# Reshaping a Minibinder on the Helical Face of a Lumazine Synthase

## The two chains and the site

The target is 6,7-dimethyl-8-ribityllumazine synthase from Neorickettsia, an enzyme of riboflavin biosynthesis. The binder is a 67-residue minibinder with four helices.

Target sequence: MQKKVLVICSKVNPNICKVLYKTAAKHLKQQGVACKSVYVPGAFELPTALNILHSKDFAGYVILGCIVKSGTPHFDYVSSAACRGIMDVAIKNNLAIGFGVITANNMEQANERSVSYGIAAVNACMAMIKLKERSPTLSEEDFFEDTDL

Starting binder sequence: SKISPEMMEKAVKSYRDMLIDEGIPEEDRKKMIGYIKKQFKTNPEIFQFFANSDFEPDPDFEKRWNQ

Here is the predicted structure of the unmutated complex.
């Protein structure tokens, strides 16, 4: 049975977000994973969209966006609010997520991260899907006893 | 290991095709291609991703993006 993933992508900084999306969608397809896509105006809408749209039809969620520091003092606030909101929704609803929201000091950094964040978000989403699928059946052999840290 | 000119060209073409299909303006594409070439040299995963990918037009992409 083919897994389904919901990709939620914001549109601010559209060149970056288009690369994030296309990279993530391609990476999912190459792993035999179907995806549906939803676009929201900006990063503030990502937590809310996740909350509205999550359902049992999706095994996991890839959350994509781009926040670039501007001349305003709001960069840290926007970044923190989006990240906390996404985390809160995912934890409260037991969701497997991959987080691919770029927070960058300038557009050059954002461009340089657009592919890597897309790939990494998919990889994280898939790892969490696998963890969620395994959790009801974990046995003592799945736990490692070497913890000398 | 060193990337062959043929494989570098293949990966760059894949990335360029993606950018064209997304409607990214030529001036922006030139800058973005410059950045990705540097990443290809330092990040084997990014390089392999594009070297092994073909991007075909998605007739529904602009509709979804513009909703």
């Amino acid at each position: 049975m083919q897994k389904k993933v919901l990709v939620i992508c914001s549109k601010v900084n559209p060149n970056i977000c288009k690369v994030l999306y296309k990279t993530a969608a391609k990476h999912l397809k190459q792993q035999g994973v179907a995806c549906k896509s939803v676009y929201v105006p900006g990063a503030f809408e990502l937590p809310t969209a996740l909350n509205i749209l999550h359902s049992k039809d999706f095994a996991g969620y890839v959350i994509l966006g781009c926040i670039v520091k501007s001349g305003t003092p709001h960069f840290d606030y926007v970044s923190s609010a989006a990240c906390r909101g996404i985390m809160d929704v995912a934890i409260k609803n037991n969701l497997a997520i991959g987080f691919g929201v770029i927070t960058a000091n300038n557009m050059e950094q954002a461009n340089e991260r657009s592919v890597s964040y897309g790939i990494a978000a998919v990889n994280a989403c898939m790892a969490m899907i696998k963890l969620k699928e395994r959790s009801p059946t974990l046995s003592e052999e799945d736990f490692f006893e070497d913890t000398d840290l | 290991s060193k990337i062959s000119p043929e494989m570098m060209e293949k990966a760059v073409k894949s990335y360029r095709d993606m950018l064209i299909d997304e409607g990214i303006p030529e001036e922006d594409r030139k800058k973005m291609i410059g950045y990705i070439k540097k990443q290809f040299k330092t990040n084997p995963e990014i390089f392999q991703f594009f070297a092994n990918s073909d991007f075909e037009p998605d007739p529904d992409f602009e509709k979804r993006w513009n909703q």

The structures and the outcomes in this document are all computed; none is a measured structure or affinity.

The binder sits mainly on two helical stretches of the target. One runs from P14 to Q30 and carries the lysines K18, K22 and K26. The other, from E108 to N123, offers V115, S116 and I119. Target residues K11 and Y39 lie at one edge. The site is therefore a mixture: positive charge at the ends of long, flexible lysine side chains, with small greasy patches and polar asparagines between them.

In the starting model, binder helix 1 lies along the target's lysines, helix 2 reaches N15 and the E108 to E112 region, and helix 3 covers V115, I119 and H27. The loop after helix 3 meets K26, and helix 4 places F61, R64 and W65 near K18, Y21 and Y39. Each round below changes the best design so far, called the template.

## Helix 1, helix 2 and the loop at K26

The first round combines two mutations, I36M in helix 2 and S53T in the loop after helix 3. The pair is predicted to destabilize the complex strongly, so the template stays as it is. The contacts do not account for so large a drop. M36 rests more firmly on the target's V115 than I36 did, and T53 keeps the serine's contact with K26 and hydrogen bond to Q30. The one recorded loss is elsewhere, where the binder's M32 no longer touches N15.

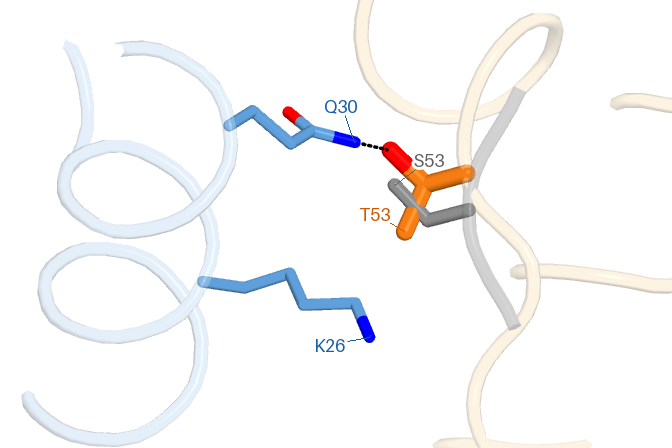
The binder's S53T beside the target's K26 and Q30, with the old side chain in gray, the new one in orange and the target's residues in blue. These views use one predicted model apiece and draw its polar contacts as dashes; the description keeps to bonds found in a majority of the models.

The next round makes a single mutation in helix 1, E22V. Computed binding goes up by a large margin, and V22 enters the template. Both residues lie against the target's K18 and K22, and both form a backbone hydrogen bond to K18. What changes is polarity: valine probably suits the carbon-rich stems of the lysines better than a charged glutamate that forms no salt bridge there. Contacts also shift in the loop. S53 now hydrogen-bonds to K26, and E56 forms a salt bridge with K29, while D54 and F55 let go of K26.

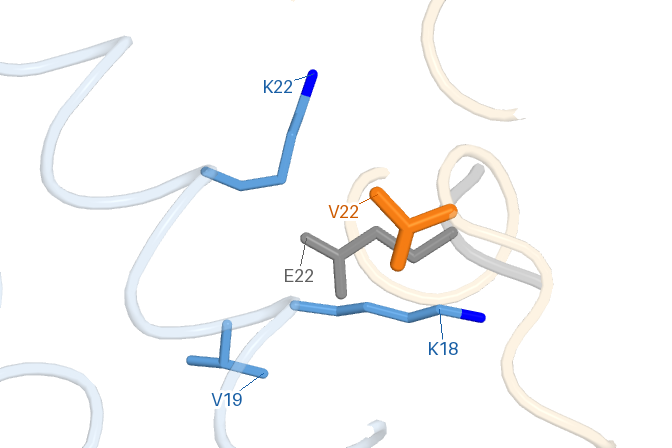
The binder's E22V, with the target's K18, V19 and K22.

Y15D, also in helix 1, is tried alone. It is far inferior by the score, and Y15 stays. In the template Y15 only grazes the target's V19 and V115, whereas the model cannot place D15 with confidence. A likely reason is that a negative charge is a poor neighbor for two valines, even where the tyrosine's own contact is light.

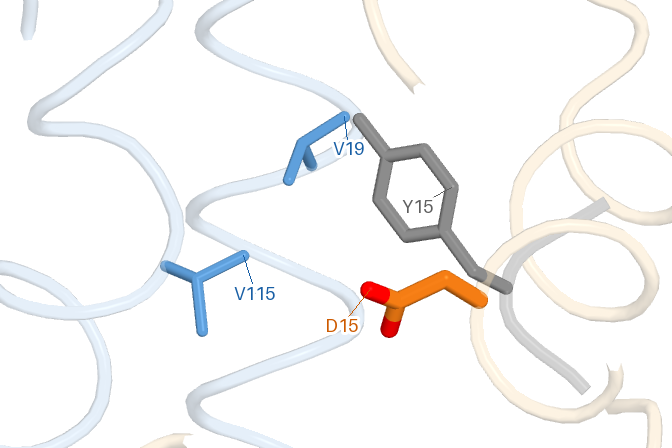
The binder's Y15D, with the target's V19 and V115.

M18P in helix 1 is paired with Q39G in helix 2. Together they are predicted to diminish binding severely, and the template is kept. M18 covers the target's V19 and K22, but P18 reaches only K22. Q39 lies against E112, and G39 has no side chain to do so. S53 also loses its hydrogen bond to Q30, while S14 gains one to K26 and Y15 settles against V115. Both replacements are smaller, so lost coverage is a plausible cause, though the two effects cannot be separated.

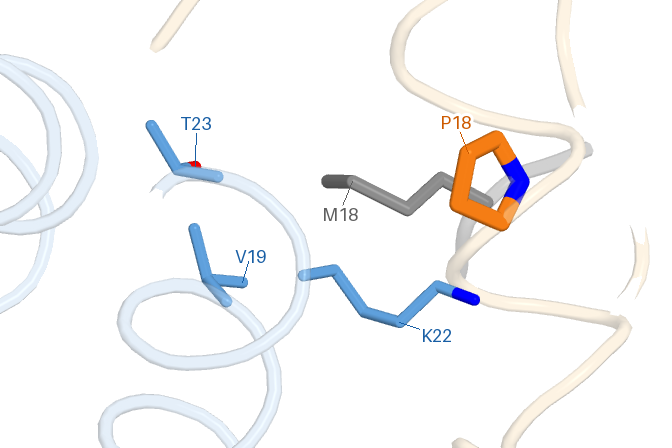
The binder's M18P, with the target's V19, K22 and T23.

## Helix 3 over T23, K26 and H27

F49Y in helix 3 comes with D58S in the loop before helix 4. This pair is inferior by the score, and neither mutation is carried forward. F49 spreads over the target's T23, K26, H27 and I119. Y49 leaves H27, though its side chain gains a hydrogen bond to the backbone of T23. S58 adds a hydrogen bond to K22, as does the backbone of E56, but S53 loses Q30 and R64 loses Y21. Perhaps the added hydroxyl is less at home than a plain aromatic ring, but D58S may share the blame.

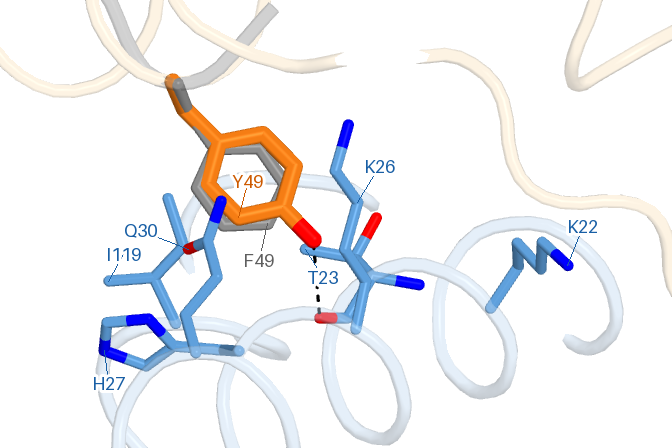
The binder's F49Y, with the target's K22, T23, K26, H27, Q30 and I119.

The same helix position changes in F49D, now joined by E56Q in the loop. Computed binding goes down, and F49 and E56 remain. D49 hydrogen-bonds to the target's H27 and still touches I119, and its backbone bonds to Q30, but the contacts with T23 and K26 are gone. Q56 is uncharged and gives up the salt bridge with K29. F50 and F61 pick up K26 and K22, while R64 loses Y21. Aspartate is small and charged, so it probably cannot replace the broad nonpolar cover of phenylalanine.

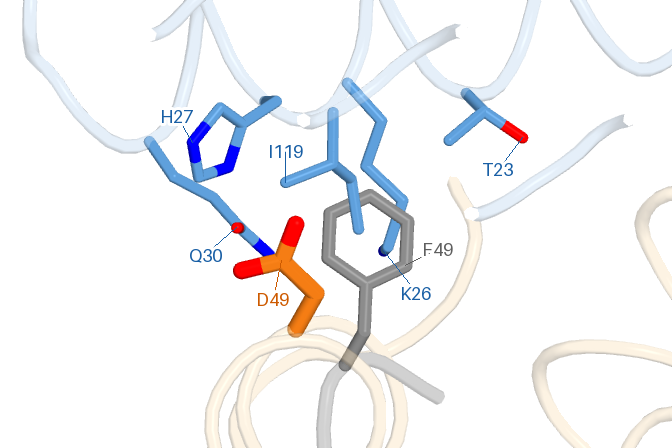
The binder's F49D, with the target's T23, K26, H27, Q30 and I119.

## Helix 1 along the target's lysines

M18Y and V22D both fall in helix 1. The double mutant is predicted to destabilize the complex greatly, and the template does not change. Y18 gives up the target's V19 and leans on K22 and K26 instead. D22 keeps its backbone hydrogen bond to K18 and forms a salt bridge with K22. That new charge pair does not rescue the design, which fits the idea that this spot favors a nonpolar side chain, although M18Y may account for part of the drop.

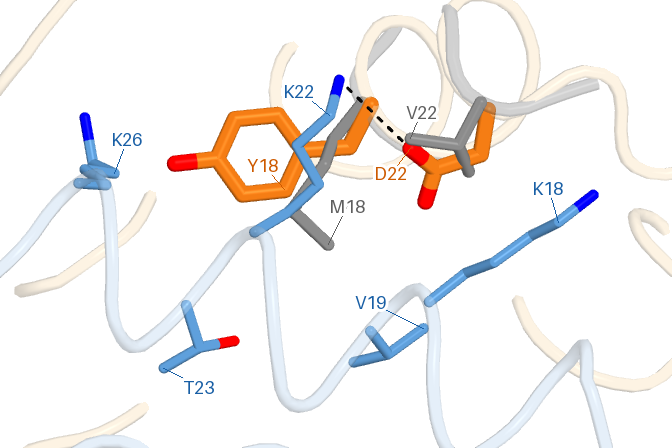
The binder's V22D and M18Y, with the target's K18, V19, K22, T23 and K26.

## Helices 2 and 4 and the loop at N15

D28T in helix 2 is combined with R64F in helix 4. The result is inferior by the score, so D28 and R64 stay. D28 hydrogen-bonds to the target's N15 and lies against it, whereas T28 scarcely meets it. F64 still covers Y39 but drops the hydrogen bond that R64 makes to Y21. Loss of polar partners at both sites is a reasonable explanation, with no way to apportion it.

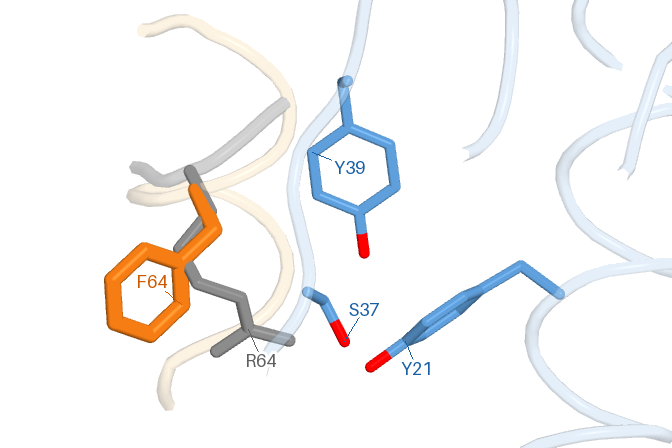
The binder's R64F, with the target's Y21, S37 and Y39.

Q39R is a lone change in helix 2, and the score hardly moves. The template keeps Q39. Arginine stays against the target's E112, and its side chain adds a hydrogen bond to that residue's backbone. Both side chains are long and polar, which may be why one stands in for the other.

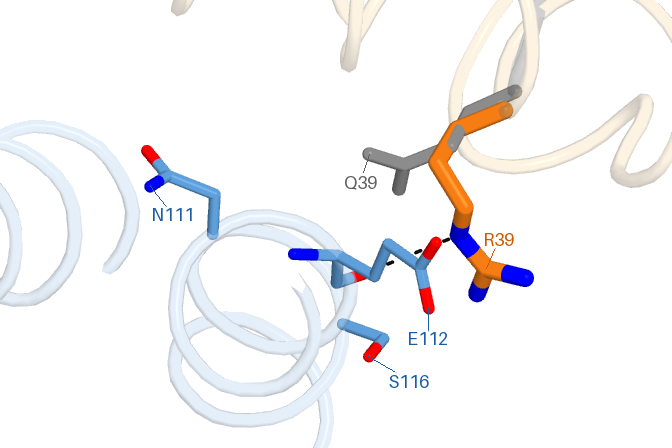
The binder's Q39R, with the target's N111, E112 and S116.

I24M, in the loop between helices 1 and 2, is tested with R64F. The pair is predicted to diminish binding, and the template is retained. I24 sits against the target's N15 and K18, but M24 has only a faint contact with N15. F64 keeps Y39 and loses Y21. Around them, D28 loses its hydrogen bond to N15, M32 moves from N15 to N111, Y35 gains E112 and Q39 loses it, and Y15 gains V115. The longer, more flexible methionine may fit this loop less well than isoleucine, but R64F clouds the reading.

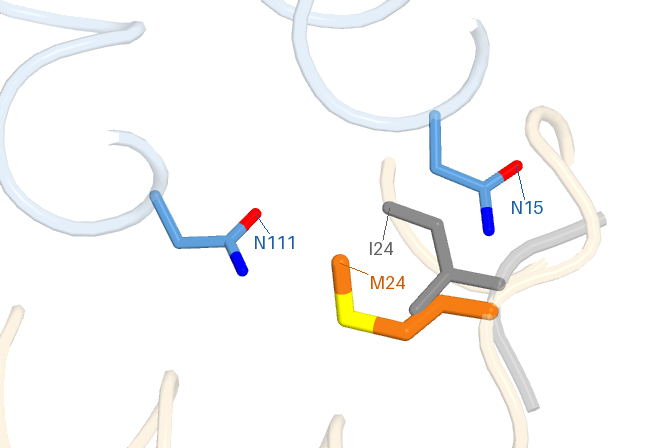
The binder's I24M, with the old binder laid onto the new pose and the target's N15 and N111 shown.

V22F in helix 1 is joined by F61W in helix 4. Computed binding falls sharply, and V22 and F61 are kept. F22 retains every contact of valine and adds the target's Y21. W61, however, holds only K18, where F61 also covers Y21 and Y39. Two enlarged side chains around Y21 may crowd each other, so extra size is not necessarily extra fit.

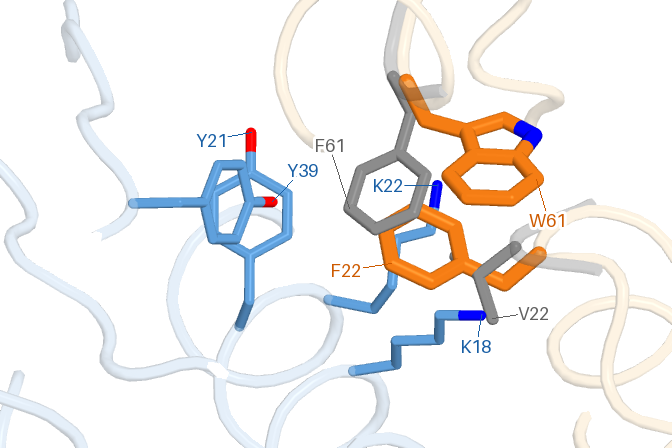
The binder's V22F and F61W, with the target's K18, Y21, K22 and Y39.

## The loop between helices 3 and 4

D54S and E56P both change this loop. The pair is superior by the score, and S54 and P56 join V22 in the template. The backbone of S54 hydrogen-bonds to the target's K26, which D54 hardly met. P56 makes no lasting contact, so the salt bridge between E56 and K29 disappears. Meanwhile F55 settles on K22 and K26, and S53 rests against K26 instead of hydrogen-bonding to it. R64 also loses its bond to Y21. The gain may come from F55's aromatic cover over the lysine stems, but the two mutations are not separated.

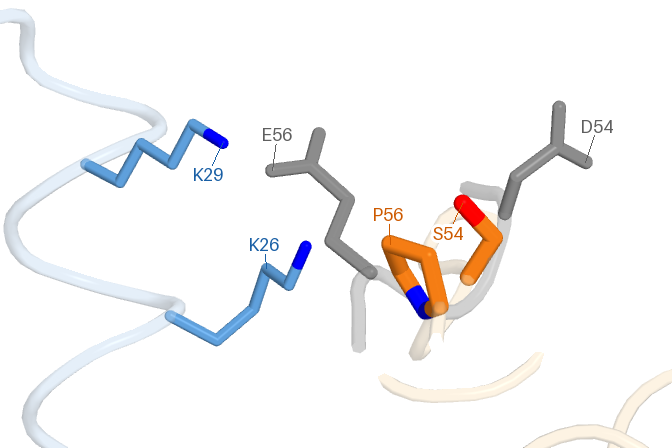
The binder's E56P and D54S, with the target's K26 and K29.

P25E, at the start of helix 2's approach, and N52Q, at the end of helix 3, are tried together. Predicted binding is essentially level, and the template stands. P25 only brushes the target's N15, and E25 does not hold it. N52 and Q52 are equally marginal beside Q30. With so little contact to lose, a flat result is unsurprising.

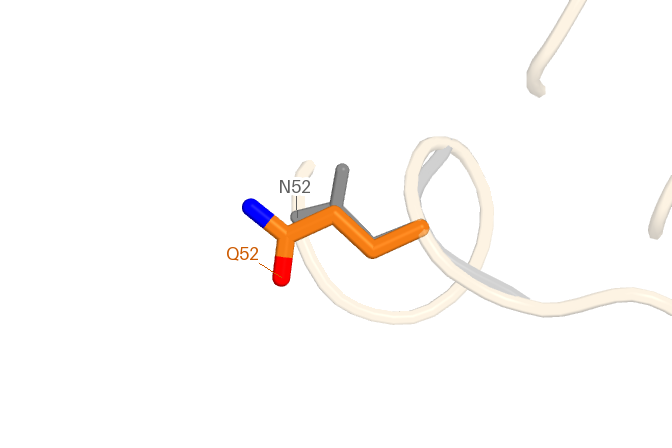
The binder's N52Q, with no target residue close enough to be drawn.

Y35I and Q39M both lie in helix 2. The score shows no real change, and neither is adopted. I35 keeps the target's E108 and N111 and adds E112, while M39 still lies against E112. The likely reason is that the new side chains are large enough to preserve the cover, even without the tyrosine's ring or the glutamine's polar end.

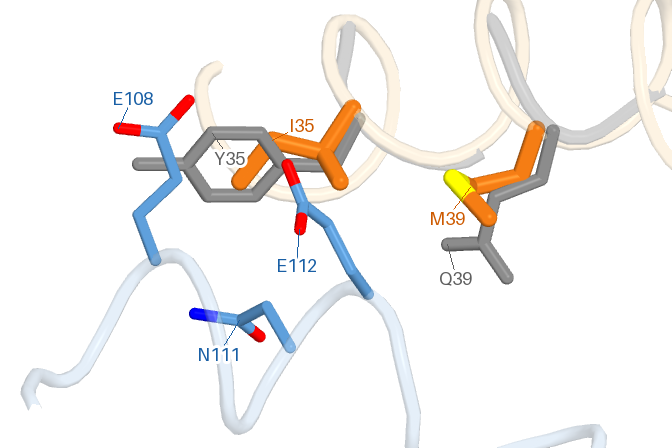
The binder's Y35I and Q39M, with the target's E108, N111 and E112.

P56D in the loop is paired with R64M in helix 4. The pair is predicted to destabilize the complex, and P56 and R64 stay. D56 forms a salt bridge with the target's K29 and a backbone hydrogen bond to K22, and M64 covers Y39. I36 also gains V115. Against these gains, F55 loses K26. That lost aromatic contact may outweigh the charge pair, but the contacts alone do not settle it.

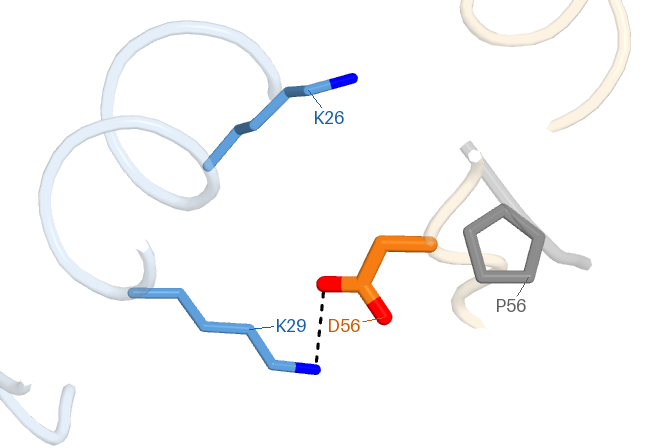
The binder's P56D, with the target's K26 and K29.

## Helix 3 at V115, helix 1 at V19 and the loops

I46P, a single change in helix 3, leaves the score about where it was, and I46 is kept. P46 still touches the target's V115 but no longer S116. Elsewhere, the side chain of Q39 gains a hydrogen bond to the backbone of E112. Proline is also nonpolar, which may preserve enough of the contact with V115.

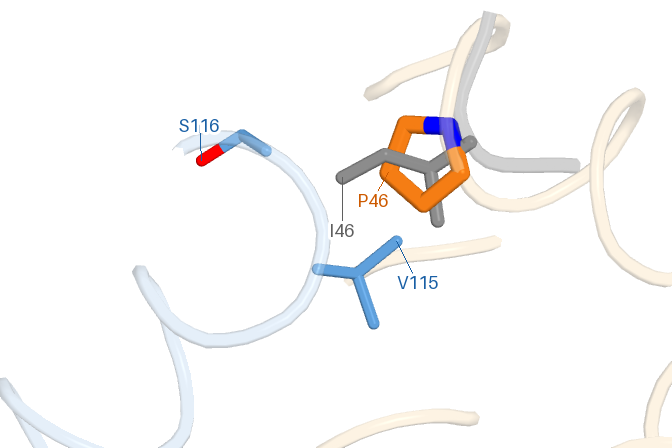
The binder's I46P, with the target's V115 and S116.

L19F in helix 1 is combined with E62F in helix 4. The pair is far inferior by the score, and the template is unchanged. F19 gains firm contact with the target's V19 and V115, but F62 cannot form the salt bridge that E62 makes with K18. The whole binder shifts: V22 loses its backbone bond to K18, D28 its bond to N15, and M32 moves from N15 to N111. Y15 gains V115, and the backbone of G23 bonds to N15. The bulk of F19 and the lost charge of E62 are both possible causes.

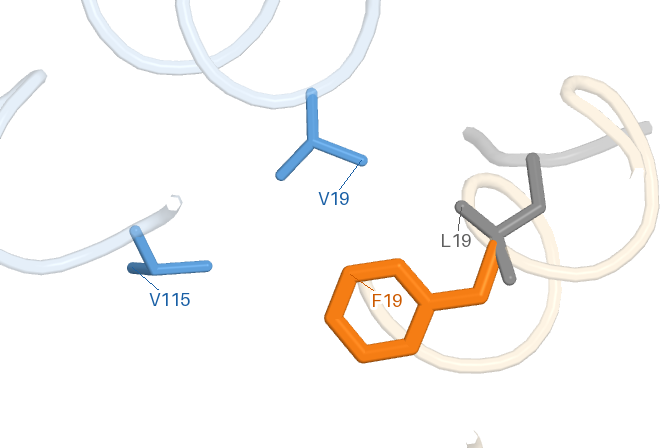
The binder's L19F, with the target's V19 and V115.

I24V and S54P alter the loops on either side of helices 2 and 3. Together they are neutral by the score, and the template keeps I24 and S54. V24 holds the target's N15 much as isoleucine does, being a similar nonpolar side chain. P54 loses the backbone bond to K26, but the backbones of F49 and S53 and the side chain of S53 now bond to that lysine.

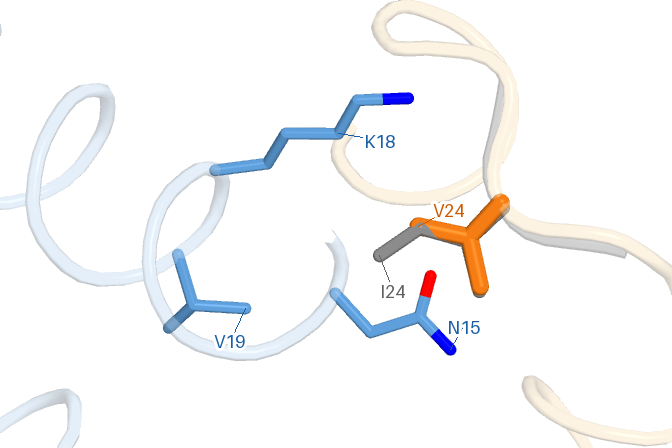
The binder's I24V, with the target's N15, K18 and V19.

## The final complex

The best design carries E22V, D54S and E56P, and is predicted to bind far more strongly than the starting design.

Final binder sequence: SKISPEMMEKAVKSYRDMLIDVGIPEEDRKKMIGYIKKQFKTNPEIFQFFANSSFPPDPDFEKRWNQ

In its confident model, M18 and V22 line the target's K18, V19 and K22. D28 bonds to N15, F49 spans T23 to I119, and F55 covers K22 and K26. E62 pairs with K18, and W65 fills the edge formed by K11, P14, C17, K18 and Y39.

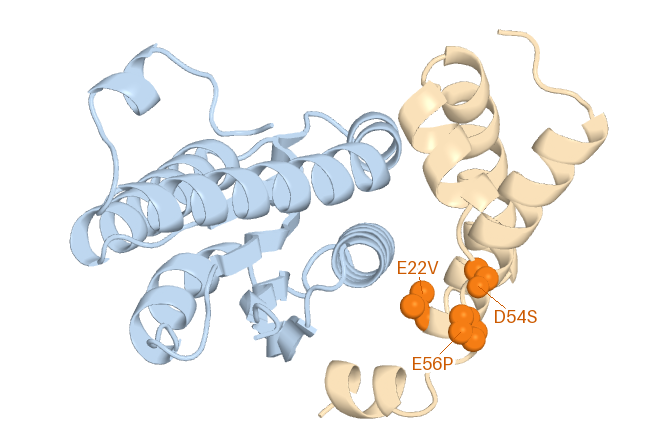
The whole final complex, with the target in pale blue, the binder in pale orange and the side chains that differ from the start as orange spheres.

## What this target wants from a binder

The predictions favor a compact, nonpolar residue at binder position 22. Valine clearly outscores glutamate there, while aspartate and phenylalanine both appear in much weaker pairs. Lysines on a target do not automatically call for acids: their stems can reward greasy contact. Acids still have a place where the geometry suits them, as E62 may with K18.

Position 49 appears to want phenylalanine's broad aromatic face, since tyrosine and aspartate both accompany losses. Position 18 seems best left as methionine, and position 15 should not become aspartate. At position 24, isoleucine or valine looks suitable and methionine doubtful. D28 is worth keeping for N15, though its one replacement came with another change.

In the loop, S54 with P56 is favored as a pair, with F55 free to cover the lysines. Positions 35, 39 and 46 are more forgiving, provided some side chain remains: the glycine at 39 belonged to a poor pair. At position 64, phenylalanine and methionine appear only in weaker pairs, so arginine is the cautious choice, even though its bond to Y21 is absent from the final model. F50 and W65 make sensible contacts but were never varied, so their importance remains an inference.